# Designing a nanobody against the ribonuclease VapC

The target, bacterial ribonuclease VapC: MKYVLDTNACIRILKGDAPSMLRKIVCVSTDNVIIPAIVRFELYYGAYKRSRSAETLNKLNDFLETFEHADMDSRVGEIAGKLRADLERKGQPVGPYDLLIGATAISLGCILITHNKREFSRIDNLVVEDWEE

The starting nanobody: QVQLVETGGGLVQAGGSLRLSCAASGSTSSIVLVGWFRQAPGKEREFVATIFWSGDGAYYADSVKGRFTISRDNGKNMVYLQMHSLKPEDTAIYYCAAARWGVRGAGFRYSYWGQGTQVTVSS

Folding the sequences together gives this model.
């Protein structure tokens, strides 16, 4: 079973204030957890915006090195483009970064770990789990 | 790198108490779990207790549940194992161990270990 983490899931794990997430993440193989490049971008943006401390950046780098990453490739681009067009026709747009995260999970056949089921439920063919419960 | 140093071991009579301390230094901000393990002569090393470094949650082996308490001092890089109602079968070398971000594997592994502290419980 392979998982993609969204940005907020990563933030909660790094903060350490979500016990159910911490229990789950320490029990899975690190090769089965994937951090999309868009999530990496958002995590670095948050770190540089809020703190810029070497300690914060070192912790983030260690966290990101623990898991697999996924670059945005042409397959993710095609999936995301189709999803965006379909959602706009329905009048149900999704934020552009969340769209790319969802498309990455679909492309890899992974379960998306998110607490934001409301937004991600708009994306067809996306399997989601909430590890915060 | 993380360095771990245990203190507080010694000789105690059955029914007595000891408090073990584990001082962590080095790259401590990335620590996820700190735990205690023990090894009696001629036996395999066994899990005793663990605590999350940055959050809550403590977990215990059944053999020590209700008698031992693991805790972390917020603001210090210290983890404690308070041991009560000690029994001769608790006699072992006690090791502090840490797991951190940046280590890959089939699950979280305790990659950093202290040198151990001897606990001897006499009748």
């Amino acid at each position: 079973m392979k998982y993609v983490l969204d940005t907020n899931a990563c933030i909660r794990i790094l903060k350490g204030d979500a016990p159910s997430m911490l229990r789950k993440i320490v029990c899975v193989s690190t090769d089965n957890v994937i951090i999309p490049a868009i999530v990496r971008f958002e995590l670095y943006y948050g770190a540089y915006k809020r703190s810029r401390s070497a300690e914060t950046l070192n912790k983030l780098n260690d966290f990101l090195e623990t898991f697999e990453h996924a670059d945005m490739d042409s397959r993710v681009g095609e999936i995301a483009g189709k999803l965006r067009a379909d959602l706009e026709r329905k009048g149900q747009p999704v934020g552009p970064y969340d769209l790319l995260i969802g498309a990455t999970a679909i492309s890899l056949g992974c379960i998306l770990i998110t607490h934001n089921k409301r937004e991600f439920s708009r994306i067809d063919n996306l399997v989601v789990e909430d590890w915060e419960e | 790198q993380v360095q771990l140093v245990e203190t507080g071991g010694g000789l105690v009579q059955a029914g007595g108490s000891l408090r073990l301390s584990c001082a962590a230094s080095g790259s401590t901000s990335s620590i996820v779990l700190v735990g205690w393990f023990r090894q009696a002569p001629g036996k395999e090393r066994e899990f005793v207790a663990t605590i999350f470094w940055s959050g809550d949650g403590a977990y215990y082996a059944d053999s020590v549940k209700g008698r031992f308490t693991i805790s972390r001092d917020n603001g210090k890089n210290m983890v404690y194992l308070q041991m009560h109602s000690l029994k001769p079968e608790d006699t072992a070398i006690y090791y502090c161990a840490a797991a951190r971000w940046g280590v890959r594997g089939a699950g979280f592994r305790y990659s950093y270990w202290g040198q151990g502290t001897q606990v001897t419980v006499s009748s």

The site spans a helical stretch of the target from Ile13 to Cys27, a loop from Val28 to Asp31, and a helix around Asp62 that leads into a strand at Glu68. All structures are models, and every verdict on binding comes from a computed estimate, not a measurement.

Residues are numbered sequentially along each chain, without an antibody numbering scheme. Mutations are always in the nanobody, whose binding loops are CDR1, CDR2 and CDR3. Each candidate is built on the running best and compared with it.

## The edges of the site

What follows from S29G in CDR1 with G55M in CDR2?

Prediction: The candidate binds more weakly and is set aside. Nanobody Ser29 rests against target Glu55, whereas glycine only brushes target Lys59. Met55 reaches target Pro19 and Leu22, and nanobody Trp101 also meets that leucine. These gains leave the decline without a clear explanation.

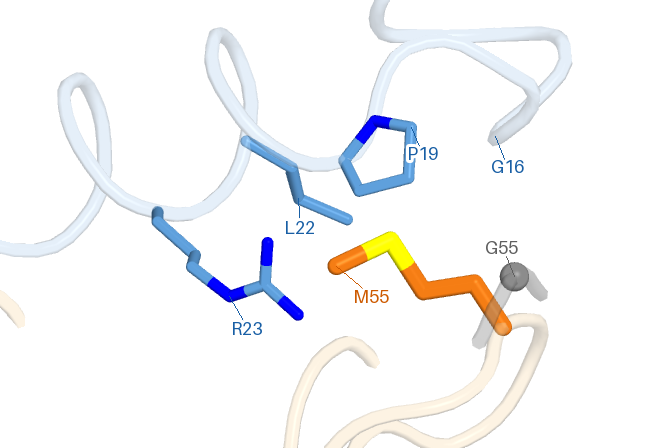
G55M beside target Gly16, Pro19, Leu22 and Arg23, with the old side chain gray, the new one orange and target residues blue. Here and below, any dashes link polar atoms that lie close in one sampled model; the discussion ignores those that don't recur across predictions.

How do R104S and F108L, both in CDR3, affect binding?

Prediction: Binding is weaker, so the starting design stays. Arg104 forms salt bridges with target Asp31 and Glu68 and hydrogen bonds to the target backbone from Glu65 to Phe67. Short, neutral serine provides none of these. Leu108 still lies against target Val26 but lacks the backbone hydrogen bond that Phe108 makes there. Either loss could matter.

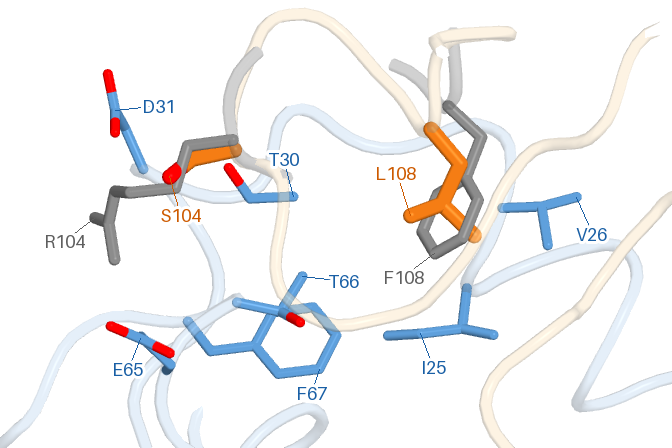
R104S and F108L among target Val26, Thr30, Asp31, Glu65, Thr66 and Phe67.

What about G55M and G57S in CDR2, with A106G in CDR3?

Prediction: This candidate binds more tightly and becomes the running best. Where Gly55 has no lasting contact, methionine covers target Asp17, Ala18, Pro19 and Leu22, a partly hydrophobic patch suited to its flexible side chain. Ser57 grazes target Arg23. Ala106 only skims the target loop, while Gly106 hydrogen-bonds through its backbone to target Ser29 and Thr30. Some neighboring bonds disappear, including the salt bridge from Arg104 to target Asp31. No single mutation can take the credit.

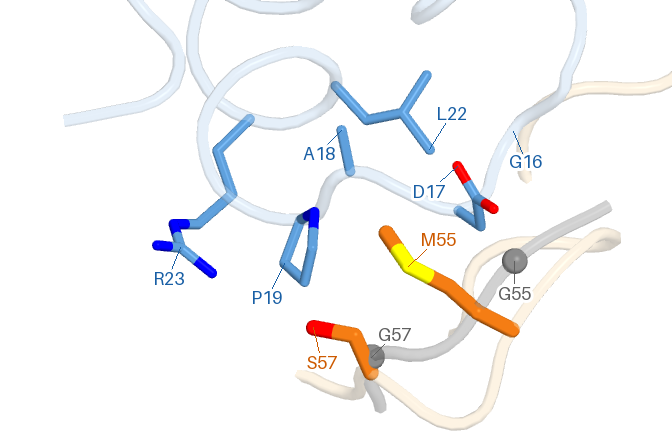
G55M and G57S near target Asp17, Ala18, Pro19, Leu22 and Arg23.

## Around target Gly16, Arg23 and Asp62

What happens with S54N in CDR2 and G102L in CDR3?

Prediction: The candidate binds much more weakly, with no reliable bound model, and is dropped. In the running best, Ser54 hydrogen-bonds to the backbone of target Gly16, and the Gly102 backbone bonds to target Asp62 and Thr66. Larger residues may disturb these close approaches.

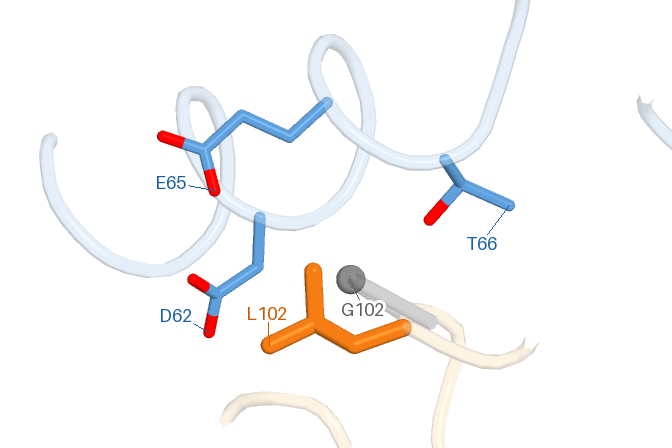
G102L beside target Asp62, Glu65 and Thr66.

How does S54G in CDR2 fare alongside R100S in CDR3?

Prediction: The pair weakens binding and is not kept. Gly54 has no hydroxyl to offer target Gly16, and Ser100 cannot replace the salt bridge between arginine and target Asp62. Trp101 gains contact with target Lys59, apparently too little to compensate.

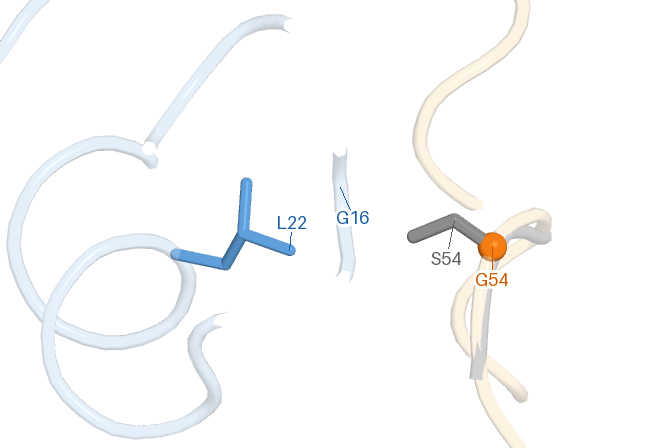
S54G near target Gly16 and Leu22.

What do M55Q in CDR2 and W101I and G106N in CDR3 do together?

Prediction: Binding is far weaker, the placement is uncertain, and the running best stands. Trp101 normally lies against target Ile13, Asp62, Phe63, Thr66 and Phe67, a largely hydrophobic surface that isoleucine may be too small to cover. Gln55 also brings a polar tip to methionine's patch, and Asn106 adds bulk where the backbone meets the target loop.

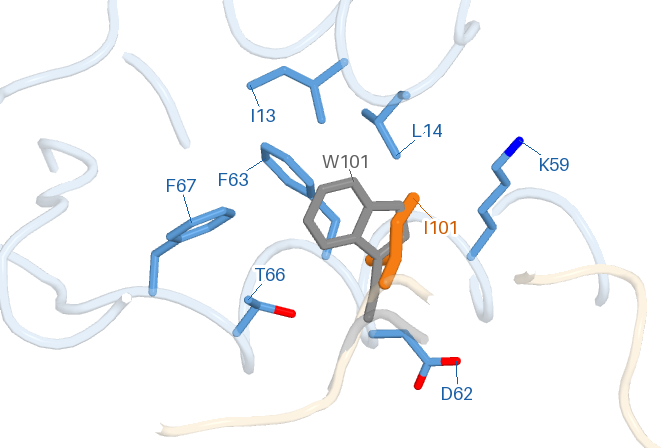
W101I among target Ile13, Asp62, Phe63, Thr66 and Phe67.

Suppose S57G in CDR2 joins V103E and G106P in CDR3. What changes?

Prediction: The candidate binds more weakly and is left behind. Gly57 loses a light touch on target Arg23, while Glu103, like valine, only skims target Thr30 and Thr66. Pro106, which has no backbone NH, bonds to target Ser29 but not Thr30, though Gly105 picks up bonds to both. Ser54 also leaves target Gly16, so the cost may lie beyond the mutated positions.

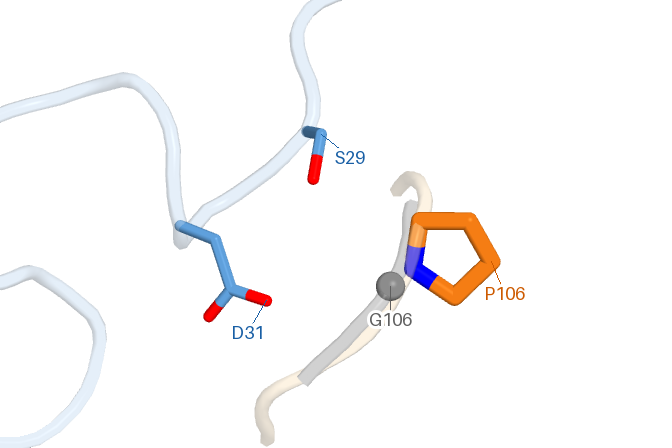
G106P beside target Ser29 and Asp31.

What is the effect of Y59V in CDR2 with R100G in CDR3?

Prediction: Weaker binding leaves the running best unchanged. Tyr59 leans on target Arg23 and hydrogen-bonds to it, but valine falls short. Gly100 gives up the salt bridge to target Asp62. This is another decline accompanying loss of that charge pair, which suggests it contributes.

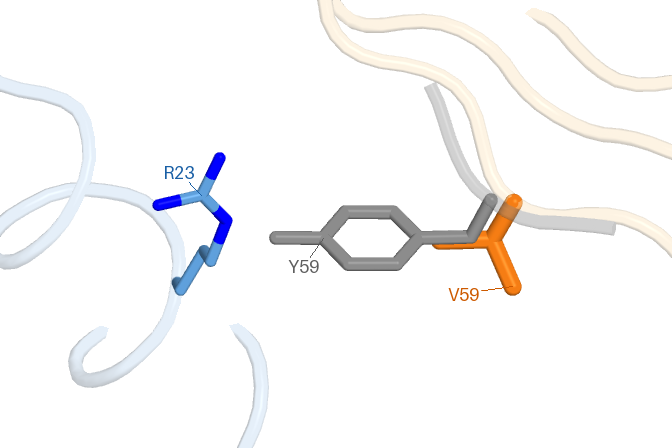
Y59V near target Arg23.

## Beside target Val26 and the adjoining loop

How does the nanobody respond to S30G and L33W in CDR1, plus F108I in CDR3?

Prediction: It binds much more weakly, no dependable complex emerges, and the mutations are discarded. Glycine removes the hydroxyl that nanobody Ser30 offers target Asp62. Leu33 and Phe108 both rest on target Val26, so enlarging one and reshaping the other may spoil their shared fit.

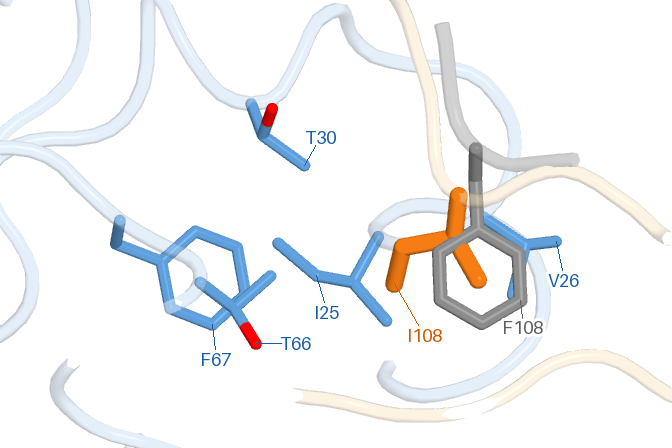
F108I near target Ile25, Val26, Thr30, Thr66 and Phe67.

Where do S29G in CDR1 and G107L in CDR3 lead?

Prediction: Binding is tighter, and both mutations enter the running best. Gly29 again trades contact with target Glu55 for a brush with Lys59. Leu107 lightly touches target Cys27, Val28 and Ser29, where glycine grazes only the serine. Nearby backbone hydrogen bonds are lost, so the contacts explain little. S29G and G55M, which fare worse as a pair in the starting design, now coexist in an improved one: context matters.

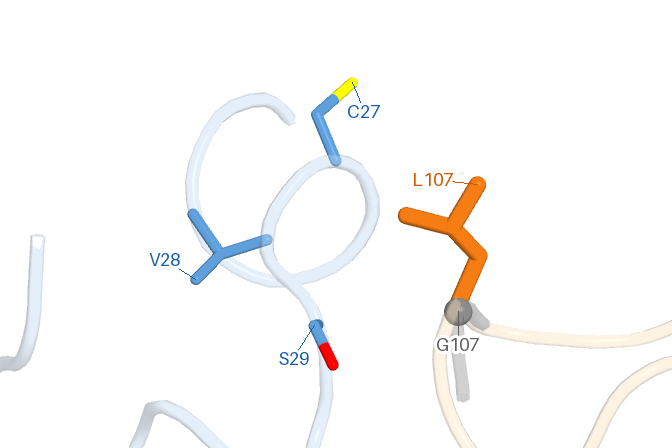
G107L beside target Cys27, Val28 and Ser29.

What comes of V32I in CDR1 with A99I and R109Q in CDR3?

Prediction: The candidate binds more tightly and takes over as the running best. Ile32 grazes target Val26 just as valine does, and positions 99 and 109 make no sustained target contact before or after. Elsewhere, Phe108 gains packing against target Thr30 and Thr66, and Gly105 regains a bond to Thr30, although Tyr59 loses its hydrogen bond to target Arg23. The mutations may act indirectly by shaping CDR3.

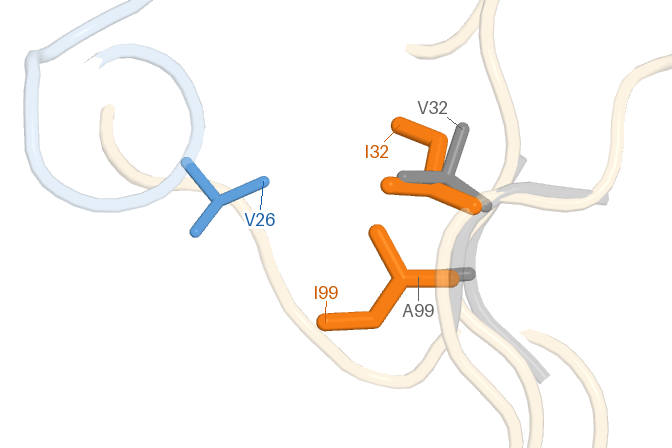
V32I and A99I shown with target Val26.

What if S54Q in CDR2 accompanies R100Y and F108Y in CDR3?

Prediction: Binding becomes far weaker, and the candidate is rejected. Gln54 touches target Gly16 without serine's hydrogen bond, and Tyr100 forms no salt bridge with target Asp62. Phe108 nestles among target Val26, Thr30, Thr66 and Phe67, whereas Tyr108 merely grazes Val26. Its added hydroxyl may suit this snug, largely nonpolar spot poorly.

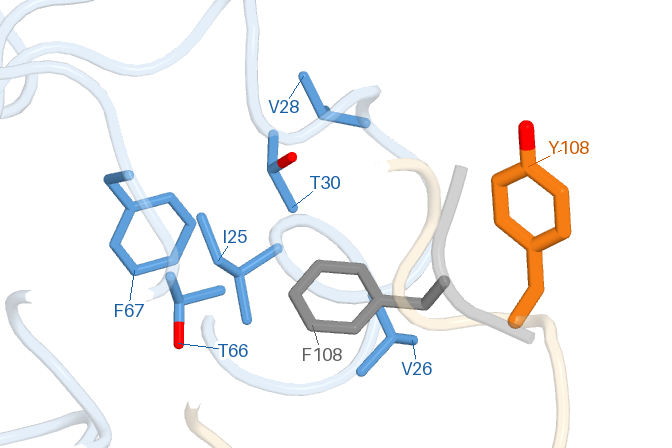
F108Y among target Val26, Thr30, Thr66 and Phe67.

## Where CDR1 and CDR3 meet the target

How do G29Y in CDR1 and G102Y and G106H in CDR3 perform?

Prediction: The candidate binds much more weakly and is not adopted. Yet each new residue adds contacts: Tyr29 with target Glu55, Asn58 and Lys59, Tyr102 with target Asp62 and Glu65, and His106 with target Asp31. The backbone bonds at 102 and 106 survive. Meanwhile Phe52 loses target Val26 and Met55 loses target Ala18, hinting that the extra bulk shifts the overall fit.

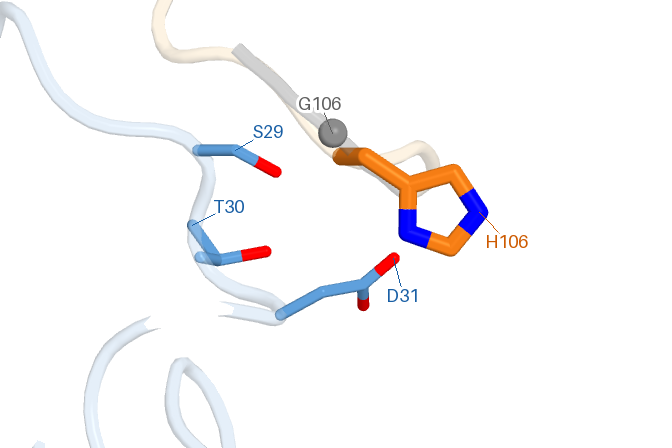
G106H beside target Ser29, Thr30 and Asp31.

What results from W101Y, G102S and L107F, all in CDR3?

Prediction: Binding is far weaker and the pose cannot be trusted, so the running best remains. Tyrosine is smaller and more polar than the tryptophan lying on target Ile13, Phe63 and Phe67. Ser102 adds a side chain close to the target helix, and Phe107 replaces a leucine now settled against target Ser29. Their separate effects are unknown.

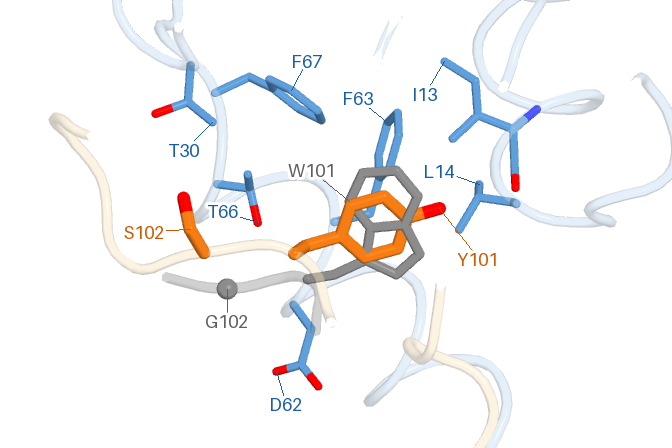
W101Y and G102S near target Ile13, Asp62, Phe63, Thr66 and Phe67.

What do V103P, G106S and F108E bring to CDR3?

Prediction: They give much weaker binding without a credible docked structure, and none is retained. Glu108 would place a charge in phenylalanine's niche by target Val26 and Phe67. Pro103 replaces a valine that hardly meets the target, but it and Ser106 could restrict the loop shape that bonds to target Thr30.

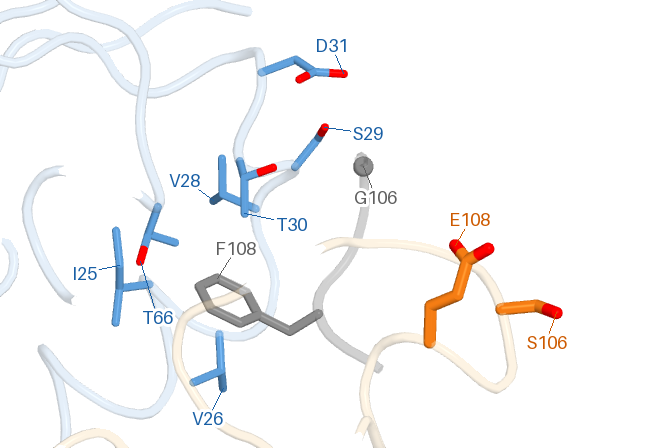
F108E and G106S, overlaid on the earlier design's pose, near target Val26, Ser29, Thr30 and Thr66.

How do G29Y and S30W in CDR1 combine with R100H in CDR3?

Prediction: The combination binds far more weakly and is passed over. Tyr29 reaches target Glu55 and Lys59. Trp30 spreads onto target Asn58 and Lys59 and, like serine, hydrogen-bonds to Asp62. However, shorter, mostly neutral His100 loses the salt bridge to that aspartate, and Trp101 loses target Thr66. The added rim contacts apparently cannot offset these losses.

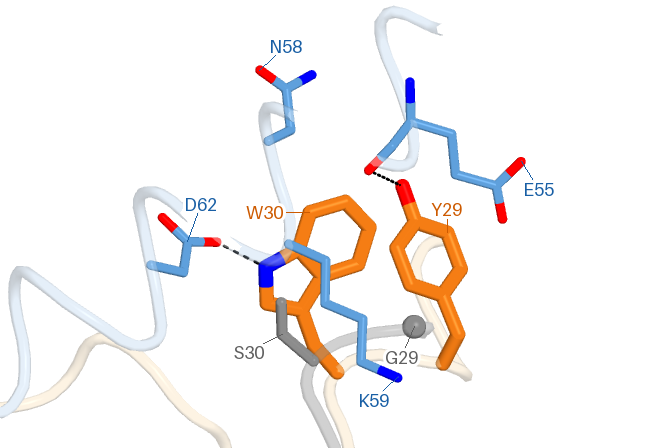
S30W and G29Y beside target Glu55, Asn58, Lys59 and Asp62.

What happens when CDR3 takes R100N, W101N and G106H?

Prediction: Binding is much weaker, with no convincing pose, and the running best holds. The asparagines remove both the charge facing target Asp62 and the broad ring covering target Ile13, Phe63 and Phe67. His106 adds bulk beside target Thr30. Any of these could contribute.

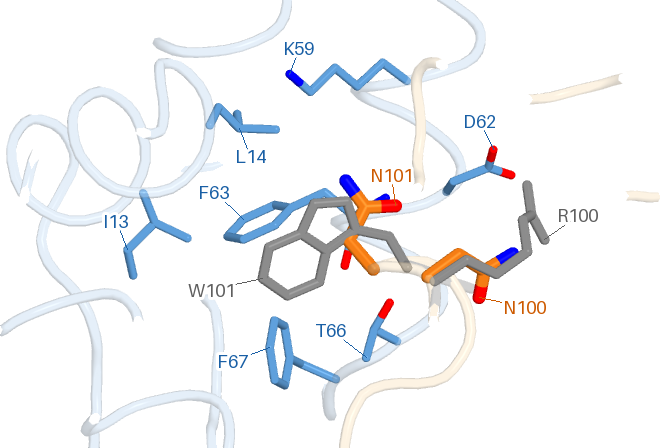
W101N and R100N, overlaid on the earlier design's pose, near target Ile13, Asp62, Phe63 and Phe67.

## What the target favors

The overall best carries S29G, V32I, G55M, G57S, A99I, A106G, G107L and R109Q. It is predicted to bind far more tightly than the start, with a confidently modelled interface.

Its sequence: QVQLVETGGGLVQAGGSLRLSCAASGSTGSIILVGWFRQAPGKEREFVATIFWSMDSAYYADSVKGRFTISRDNGKNMVYLQMHSLKPEDTAIYYCAAIRWGVRGGLFQYSYWGQGTQVTVSS

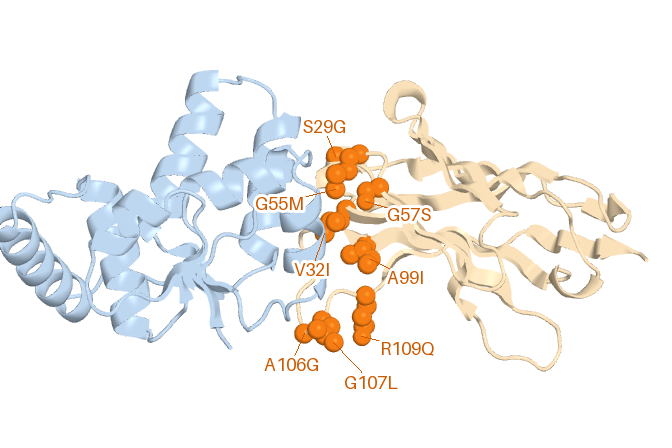
The whole final complex, with the target pale blue, the nanobody pale orange and side chains that differ from the start as orange spheres.

Because mutations are always tested in groups, the lessons for individual positions are inferences. The predictions favor large hydrophobic side chains at the center: Trp101 against target Ile13, Phe63 and Phe67, and Phe108 against target Val26, Thr30, Thr66 and Phe67. Leu33, Phe52 and Met55 extend that packing along the target from Ala18 to Val26, and Leu107 rests on target Ser29.

Around this core, the models favor positive Arg100 and Arg104 facing target Asp62 and Glu68, and small hydroxyl-bearing Ser30 and Ser54 facing target Asp62 and Gly16. Glycine suits positions 102 and 106, where the nanobody backbone itself bonds to the target, as it also does at Gly105.

The predictions argue against removing those arginines, shrinking the central aromatics or making them more polar, and adding side chains at 102 or 106. They also caution against bulky rim residues that gain contacts while the established packing slips.